# Fitting a helical minibinder to a taro transposase-like protein

How can a pair of helices cover greasy side chains when charged ones lie right beside them? That is the problem at this site on the Transposase Tnp1/En/Spm-like domain-containing protein from Colocasia esculenta. Its strands and loops mix aromatic and aliphatic groups with acids and bases, and any charge that a binder hides from water needs compensation.

Target sequence: MASKECSSSMDPNVVSGTRNNKMTGKKVKLMYLENEQVAEGIVMSIDPKKIVMGRPIGHVYCEVSINYANKPDAPLFVKDDHRFRIKDAIGSHILWIRDYVLVDEAKRSLFSG

Starting binder, 87 residues: DLAGLSPAGRRQKMREMGAYFADFAMDKLEEIINRLVRTGNEREYLRDVRELMREVRRKAPRAIARPVVKFIRKTARELLEAHRAAQ

Predicted starting complex, target first:
């Protein structure tokens, strides 16, 4: 009897879809203060328990991979011993502030005007 | 401040400060939301968010503090709304 998983399903305060997982796998723009785009990438995870760069993603970050650097010298929000700027993180997974991640697909709704 | 920095060097320094204060703010906000989740105390949550905004205003230059504080307020509101929806 695999009853251990039944206890996790008894958590009524777990809000499935909060800050929801639709972001995972999405192509995104990485934004800085005041709408400055500094990079492009893909959301890899929003799981608050997953450890990235030595710390949990939590509620305010997400894990992203960086595919392209618009501003290679822009500093990361979260740094480690080897990665301080966007250029150091190309092709790797970092933390980015979730609300500074802009999903590209939001622009498609403008075509119906 | 102005000494010896090119316009590009000044922009880079402003970005470094912005990154520092944004991360500082988000780390603190994560602690504040985790306390709200544990205790349910929305009054303390709002007080702690206001104190965080004041701390950023005190410590950062205005050009950095203004967008960071705006971001704290927006994020804190969204997190509170998500918490309330989960009640």
């Amino acid at each position: 009897m695999a009853s251990k998983e039944c206890s996790s399903s008894m958590d009524p305060n777990v809000v499935s879809g909060t800050r929801n997982n639709k972001m995972t796998g999405k192509k995104v723009k990485l934004m800085y203060l005041e709408n400055e785009q500094v990079a492009e990438g893909i959301v890899m995870s929003i799981d608050p328990k997953k450890i990235v760069m030595g710390r949990p993603i939590g509620h305010v970050y997400c894990e992203v991979s960086i595919n392209y650097a618009n501003k290679p010298d822009a500093p990361l929000f979260v740094k480690d011993d080897h990665r301080f700027r966007i250029k150091d993180a190309i092709g790797s997974h970092i933390l980015w502030i979730r609300d500074y991640v802009l999903v590209d697909e939001a622009k498609r709704s403008l075509f119906s005007g | 401040d102005l000494a010896g920095l090119s316009p590009a060097g000044r922009r880079q320094k402003m970005r470094e400060m912005g990154a520092y204060f944004a991360d500082f703010a988000m780390d603190k906000l994560e602690e504040i939301i985790n306390r709200l989740v544990r205790t349910g105390n929305e009054r303390e949550y709002l007080r702690d968010v206001r104190e965080l905004m004041r701390e950023v205003r005190r410590k950062a230059p205005r050009a950095i503090a203004r967008p960071v504080v705006k971001f704290i307020r927006k994020t804190a509101r969204e997190l509170l709304e998500a918490h309330r929806a989960a009640q």

Binder helix 1 runs from target D73 and P75, across F77 and Y61, to H59, while helix 3 meets target L33, D99 and Y100. All structures and outcomes here are computed, not measured, with each effect judged by comparing predicted interfaces. Each step makes replacements in the parent, meaning the best binder so far, and they carry forward only if the variant outranks it.

## Helix 1 and the target loop around P75 and F77

Q: Step 1 is A19F. Binder A19 rests against target P75 and F77. How does predicted binding shift, if at all?

A: It shifts sharply downward. F19 keeps both neighbors, adds target Y32, L76 and W96, and makes a backbone hydrogen bond with Y32. However, the binder moves, and its R15 leaves target A74. The ring probably needs more room than the original arrangement allows.

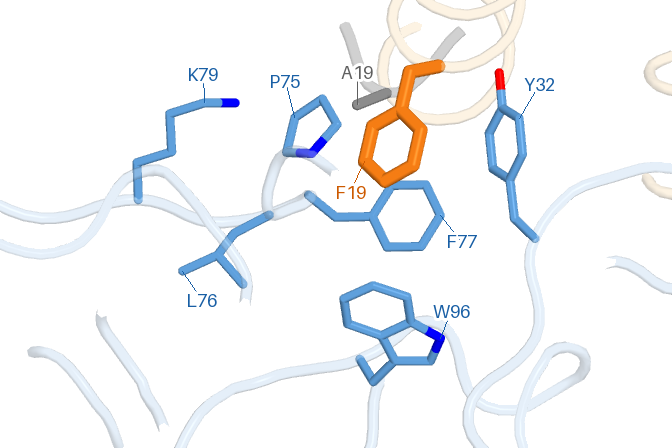
A19F is shown near target Y32, P75, F77 and W96, with the old side chain gray, the new one orange and target residues blue. Throughout, dashed lines are the polar contacts of just the one model drawn; the description keeps to bonds found in a majority of the models.

Q: Step 2 is R15K+A82S. Binder R15 lies against target Y32, A74 and P75 and forms a salt bridge with E36, close to the target's positive K71. Binder A82, on helix 3, grazes target T18. Is the variant expected to attach better?

A: No, it is expected to attach far less well. The binder sits differently, with K15 finding no stable partner and S82 just brushing target H59. Lysine keeps the charge but lacks arginine's flat guanidinium group, which may matter here, though the two replacements are not tested separately.

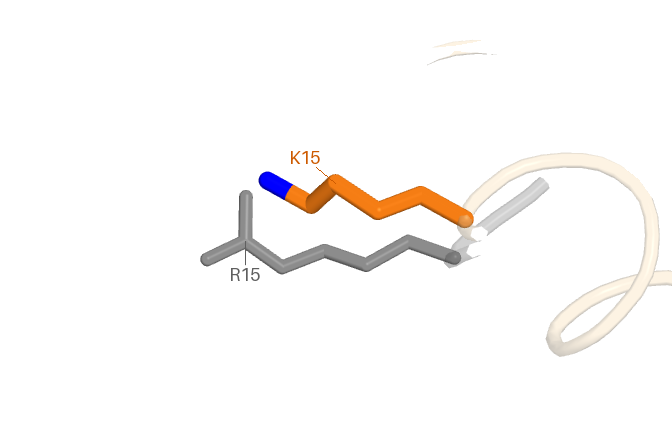
R15K is shown with the old binder laid onto the new pose and no target residue near enough to draw.

Q: Step 3 is A19D+T75K. Binder A19 touches target P75 and F77, while T75 on helix 3 only skims target V60 and D99. Is the prediction affinity-enhancing, affinity-reducing or neutral?

A: Strongly affinity-reducing, by prediction. No reliable placement of the binder emerges, so there are no new contacts to read. Pressing a carboxylate against two nonpolar rings is a plausible cause, but this step alone cannot assign blame.

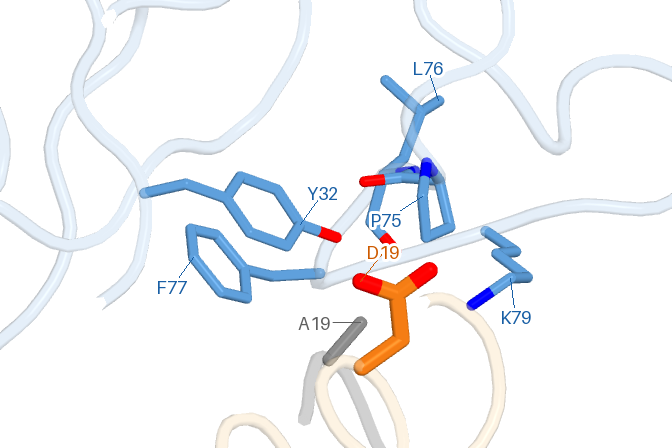
A19D is laid onto the parent's pose near target Y32, P75 and F77.

Q: Step 4 is R15S+E30Y. Binder R15 pairs with target E36 and touches Y32, A74 and P75. Farther along helix 1, E30 meets target G58 and hydrogen bonds to both the backbone and side chain of H59. Would modelled binding be worse or better?

A: Much worse in the model, which cannot place the binder with confidence. Serine is too short to imitate arginine, and tyrosine has no carboxylate. Two separate attachment points may therefore fail together, with the share of each unknown.

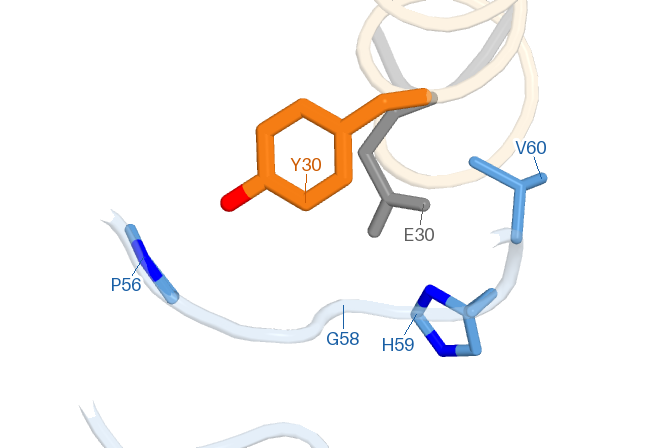
E30Y is laid onto the parent's pose beside target G58, H59 and V60.

Q: Step 5 is A19L, placing leucine where the binder's alanine meets target P75 and F77. Is this variant predicted to bind worse?

A: Yes, the prediction is worse. The binder adopts another pose, with L19 against target D73. Leucine is nonpolar like alanine, so size is the likely difficulty.

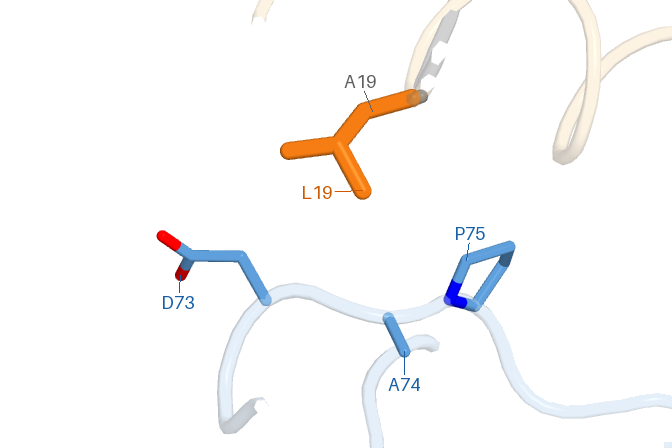
A19L is shown near target D73, A74 and P75, with the old binder laid onto the new pose.

Q: Step 6 is A19I+D23E. Binder A19 touches target P75 and F77. One turn along, binder D23 also touches F77, forms a salt bridge with target R55 and hydrogen bonds to target Y61. Does computed binding improve?

A: No, computed binding falls. I19 contacts target Y32, P75 and F77, while E23 retains only F77. Binder A22 and D27 gain target Y100 and Y61 respectively, but binder Q12 loses its hydrogen bond to D73, and R15 leaves target A74 and P75. Extra bulk may lift the helix off this loop, though either replacement could contribute.

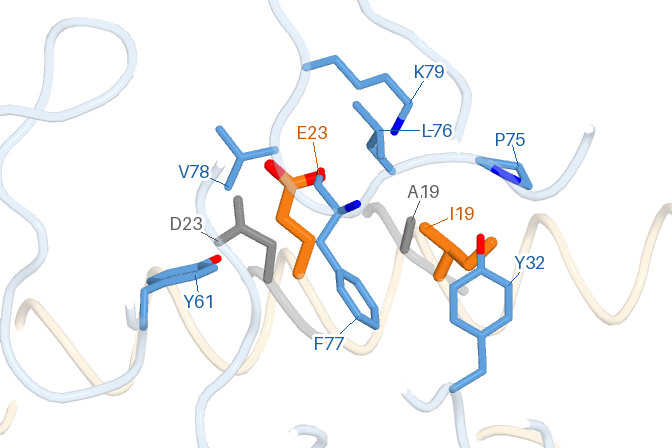
A19I+D23E is shown among target Y32, Y61, P75 and F77.

Q: Step 7 is E16Q. Binder E16 leans on target P75, and glutamine offers a similar shape without the charge. Which way, if any, does predicted binding shift?

A: The prediction shifts far downward, and no dependable bound arrangement is found. The parent's contact with P75 does not explain so large an effect.

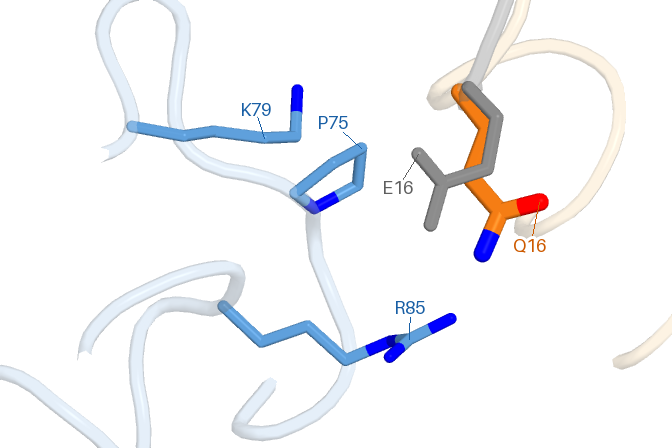
E16Q is laid onto the parent's pose near target P75, K79 and R85.

## The surface around target R55, Y61 and D99

Q: Step 8 is D23A, still on the starting binder. It removes the carboxylate that sits against target F77 and bonds to R55 and Y61. Is the binder expected to attach better than before?

A: Yes, it is expected to attach better, and D23A becomes the parent. A23 still touches F77, while binder D27, already paired with target R55, takes over the hydrogen bond to Y61. An acid beside an aromatic ring may cost more in lost hydration than it returns, especially when a neighbor can serve the same partners.

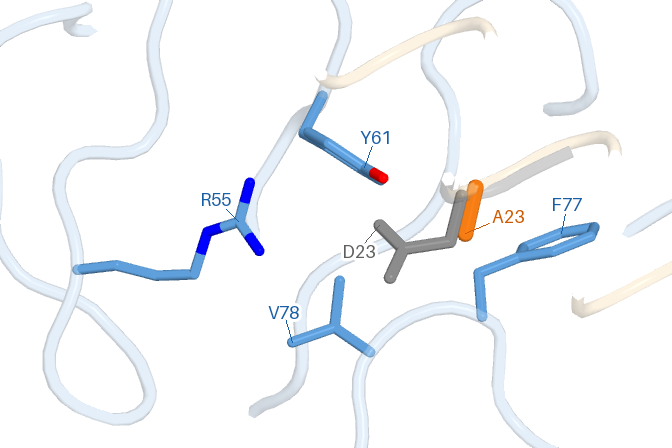
D23A is shown with target R55, Y61, F77 and V78.

Q: Step 9 is T75K. In the new parent, binder T75 hydrogen bonds to target D99. How should its predicted effect on affinity be classified?

A: Neutral by prediction, so the parent stays. K75 forms a salt bridge with D99 and touches target V60, but binder E30 loses a hydrogen bond to the V60 backbone. The gain and loss may cancel. This also points toward A19D as the trouble in step 3, although the parents differ.

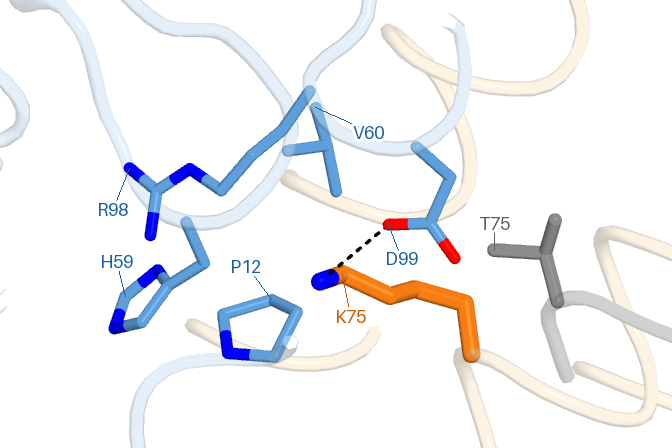
T75K is shown near target H59, V60, R98 and D99.

Q: Step 10 is M26L. Binder M26, on helix 1, nestles against target V60, Y61 and I97. Would leucine make modelled binding worse or better?

A: Worse, as modelled. L26 touches the same residues, yet binder A23 loses target F77 and binder D27 loses its hydrogen bond to Y61. Branched leucine may fit less snugly than flexible methionine, disturbing the neighboring helix surface.

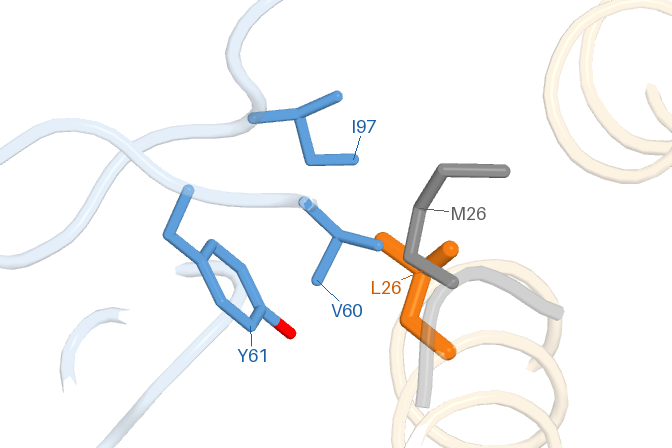
M26L is shown against target V60, Y61 and I97.

Q: Step 11 is D27Y+K74Y. Binder D27 bonds to target R55 and Y61, while K74 on helix 3 forms a salt bridge with target D99. Is predicted binding going to be worse?

A: Yes, it is predicted to be worse. Y27 has no persistent contact, and Y74 scarcely reaches D99. Binder F71 also leaves target Y100, and binder T75 and E78 disengage from D99. Losing a charge pair on each helix is a likely cause, though their shares are unresolved.

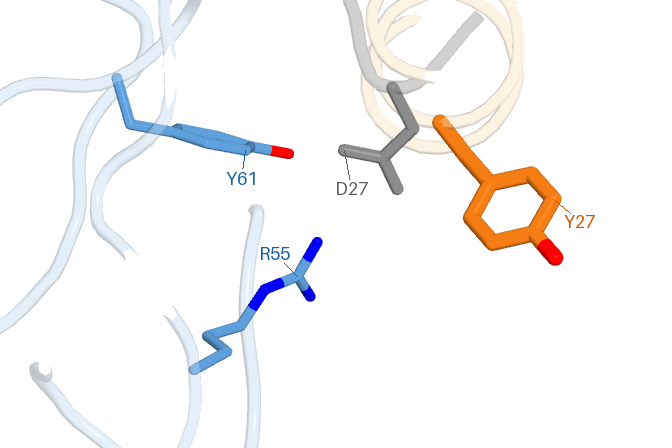
D27Y is shown beside target R55 and Y61.

Q: Step 12 is D27F+E78N. Binder D27 holds target R55 and Y61. E78, on helix 3, pairs with target R19 but lies near the negative D99. Does this make computed binding better?

A: No, computed binding is far worse. F27 finds no lasting partner, N78 only grazes D99, and binder K74 loses its salt bridge to D99. Any relief from repulsion seems outweighed by the lost charge pairs.

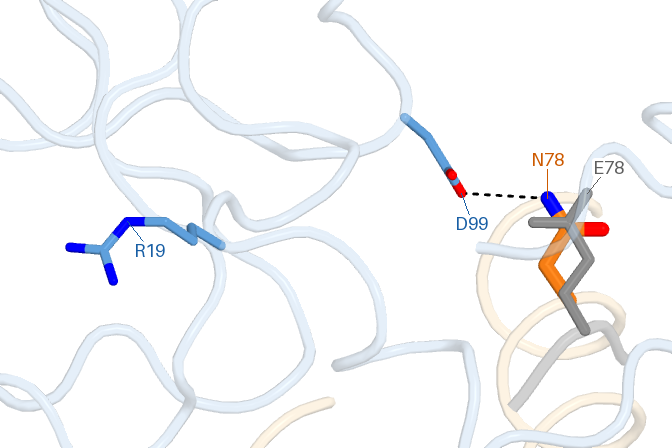
E78N is shown with target R19 and D99.

Q: Step 13 is D27Q alone, putting a longer, neutral amide where the binder's acid bonds to target R55 and Y61. How does predicted binding shift, if at all?

A: It shifts downward in the prediction. Q27 holds neither partner steadily. This isolates position 27 and, in agreement with both aromatic variants, suggests that a negative charge facing R55 is useful.

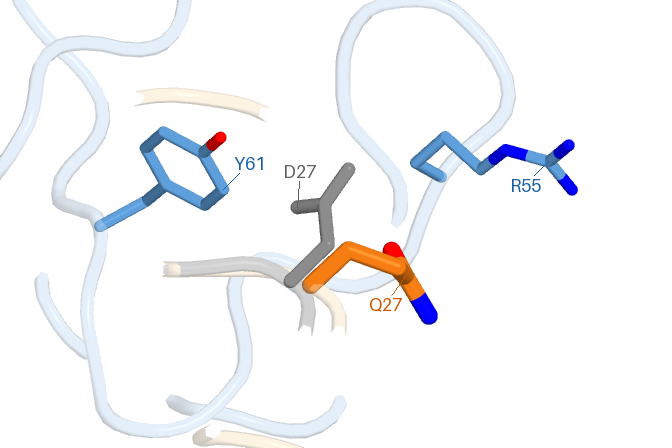
D27Q is shown beside target R55 and Y61.

## The rim of the site and the face of helix 3

Q: Step 14 is E16F, still on the D23A parent. Binder E16 lies against target P75. Is the variant expected to attach better?

A: No, it is expected to attach about as before. F16 also lies against P75. A negative charge therefore seems dispensable here in this parent, and the large loss with E16Q on the starting binder remains unexplained.

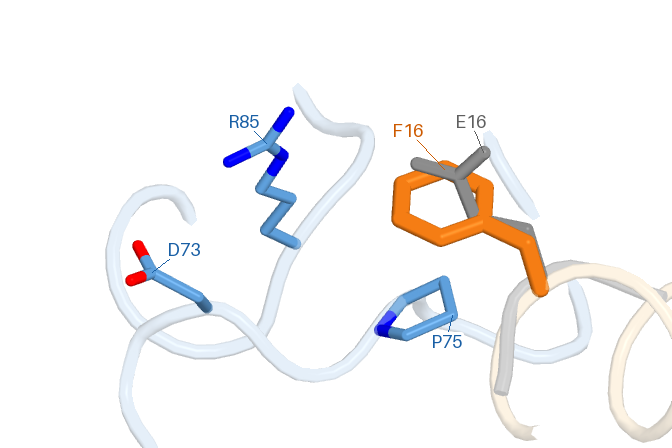
E16F is shown near target D73, P75 and R85.

Q: Step 15 is V68L. Binder V68, on helix 3, touches target L33. Is the modelled effect affinity-enhancing, affinity-reducing or neutral?

A: Neutral in the model. L68 touches L33 and gains no other partner, so either aliphatic side chain appears adequate.

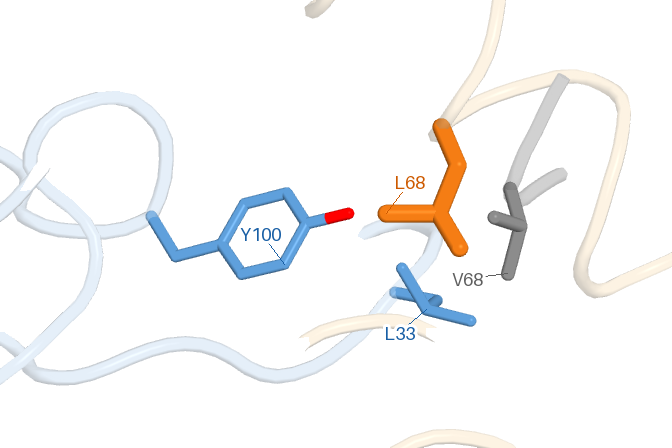
V68L is shown with target L33 and Y100.

Q: Step 16 is F71Y+L79E, both on helix 3. Binder F71 contacts target I97, D99 and Y100, while L79 brushes target H59 and V60. Would predicted binding be worse or better?

A: Neither, by prediction. Y71 keeps I97 and D99 and hydrogen bonds to the D99 backbone, but leaves Y100. E79 settles against H59, and binder T75 loses its bond to D99. The new contacts seem only to offset those surrendered.

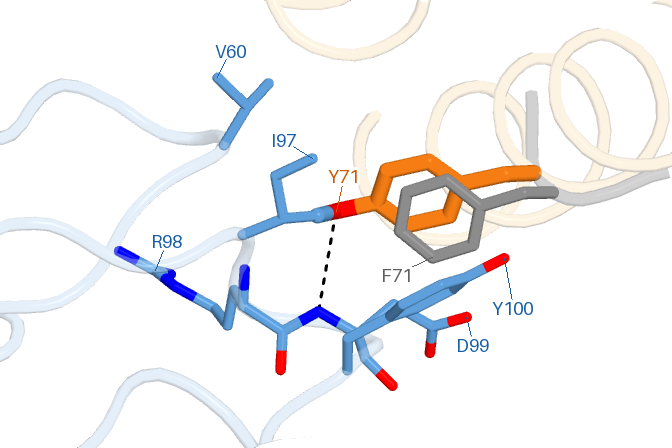
F71Y is shown among target V60, I97, D99 and Y100.

Q: Step 17 is A23G+P67Q. Binder A23 touches target F77, and P67 on helix 3 touches target L33. Is this variant expected to bind worse?

A: No, it is expected to bind about equally. G23 has only faint contact with target Y61 and F77, while Q67 retains L33. Unless the replacements offset each other, this suggests that D23A helps more by removing the acid than by supplying a methyl group.

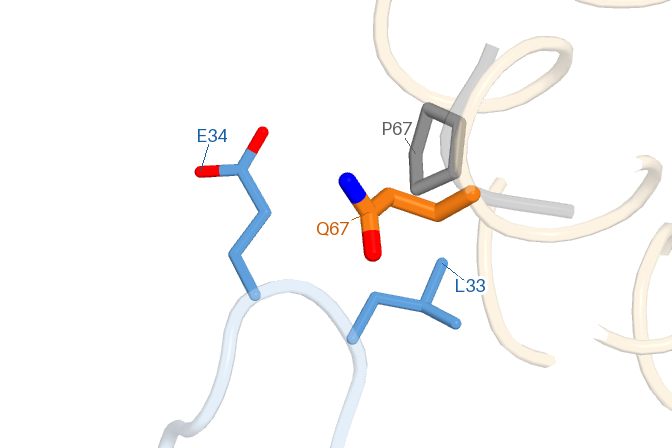
P67Q is shown beside target L33 and E34.

Q: Step 18 is I33V+K74F. Binder I33, on helix 1, rests on target H59, and binder K74 pairs with target D99. Does computed binding go up?

A: No, computed binding stays about the same. V33 keeps H59, and F74 lies against D99 without a salt bridge. Binder R15 gains a backbone hydrogen bond with target Y32, while binder P67 leaves target L33. The charge at 74 thus looks replaceable, which casts more suspicion on D27Y in step 11.

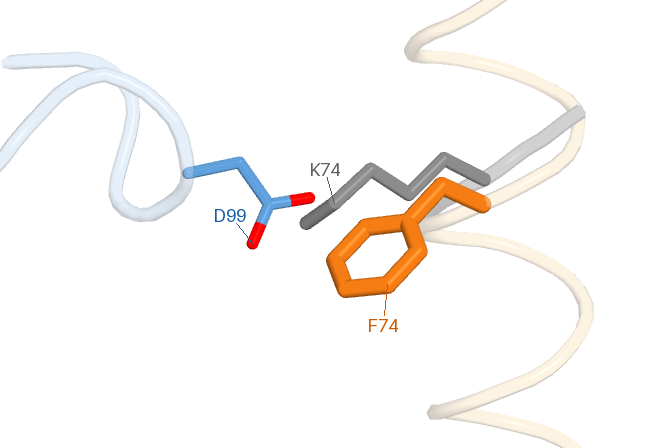
K74F is shown against target D99.

Q: Step 19 is A23H+F71L. Binder A23 touches target F77, and binder F71 contacts target I97, D99 and Y100. How does predicted binding shift, if at all?

A: The prediction shifts upward, and both replacements carry forward. H23 lies against target F77 and V78 and hydrogen bonds to Y61, taking that role from binder D27. L71 keeps the partners of F71. Binder K74 adds close contact with D99, while binder T75 loses its bond there and A19 leaves target P75. Histidine may suit this spot because it can hydrogen bond and cover nonpolar surface without a negative charge, but neither replacement is tested alone.

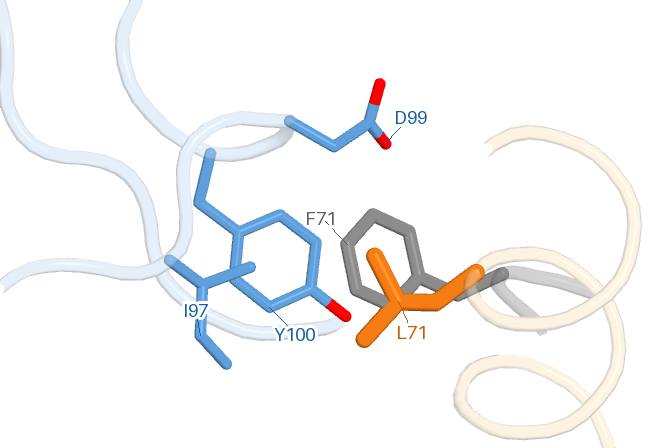
F71L is shown against target I97, D99 and Y100.

## The interface as a whole

The best design differs from the start by D23H+F71L. It is predicted to bind far better, and its interface is modelled with confidence.

Its sequence: DLAGLSPAGRRQKMREMGAYFAHFAMDKLEEIINRLVRTGNEREYLRDVRELMREVRRKAPRAIARPVVKLIRKTARELLEAHRAAQ

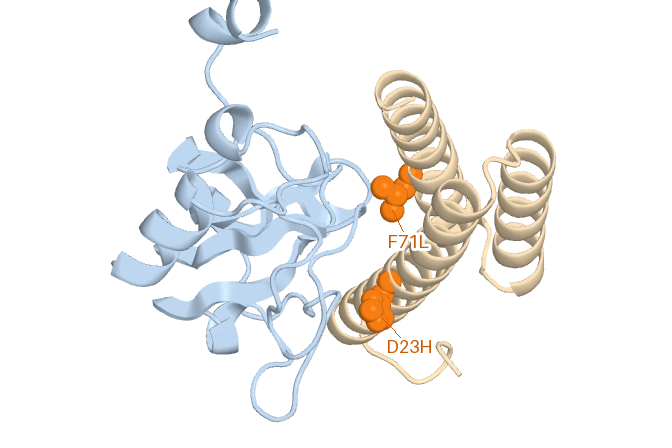
The whole final complex is shown with the target pale blue, the binder pale orange and the side chains of D23H+F71L as orange spheres.

The predictions favor an interface carried mainly by helix 1. Binder position 19 does best as alanine beside target F77, since every variant with something larger or charged there ranks lower. Position 23 does better without an acid, with histidine in the best combination. Methionine is preferred to leucine at 26, against target V60, Y61 and I97, and aspartate is preferred to an amide or aromatic ring at 27, facing target R55. Binder R15 and E30 look worth keeping for their bonds to target E36 and H59, though that evidence comes from paired replacements. At binder position 16, glutamate or phenylalanine serves, while glutamine warrants caution.

Helix 3 appears more tolerant. It accepts valine or leucine at 68 and several side chains around target D99, with leucine at 71 in the best design. Overall, the predictions favor keeping the charge pair with target R55 while avoiding bulk at binder position 19 and carboxylates against target F77.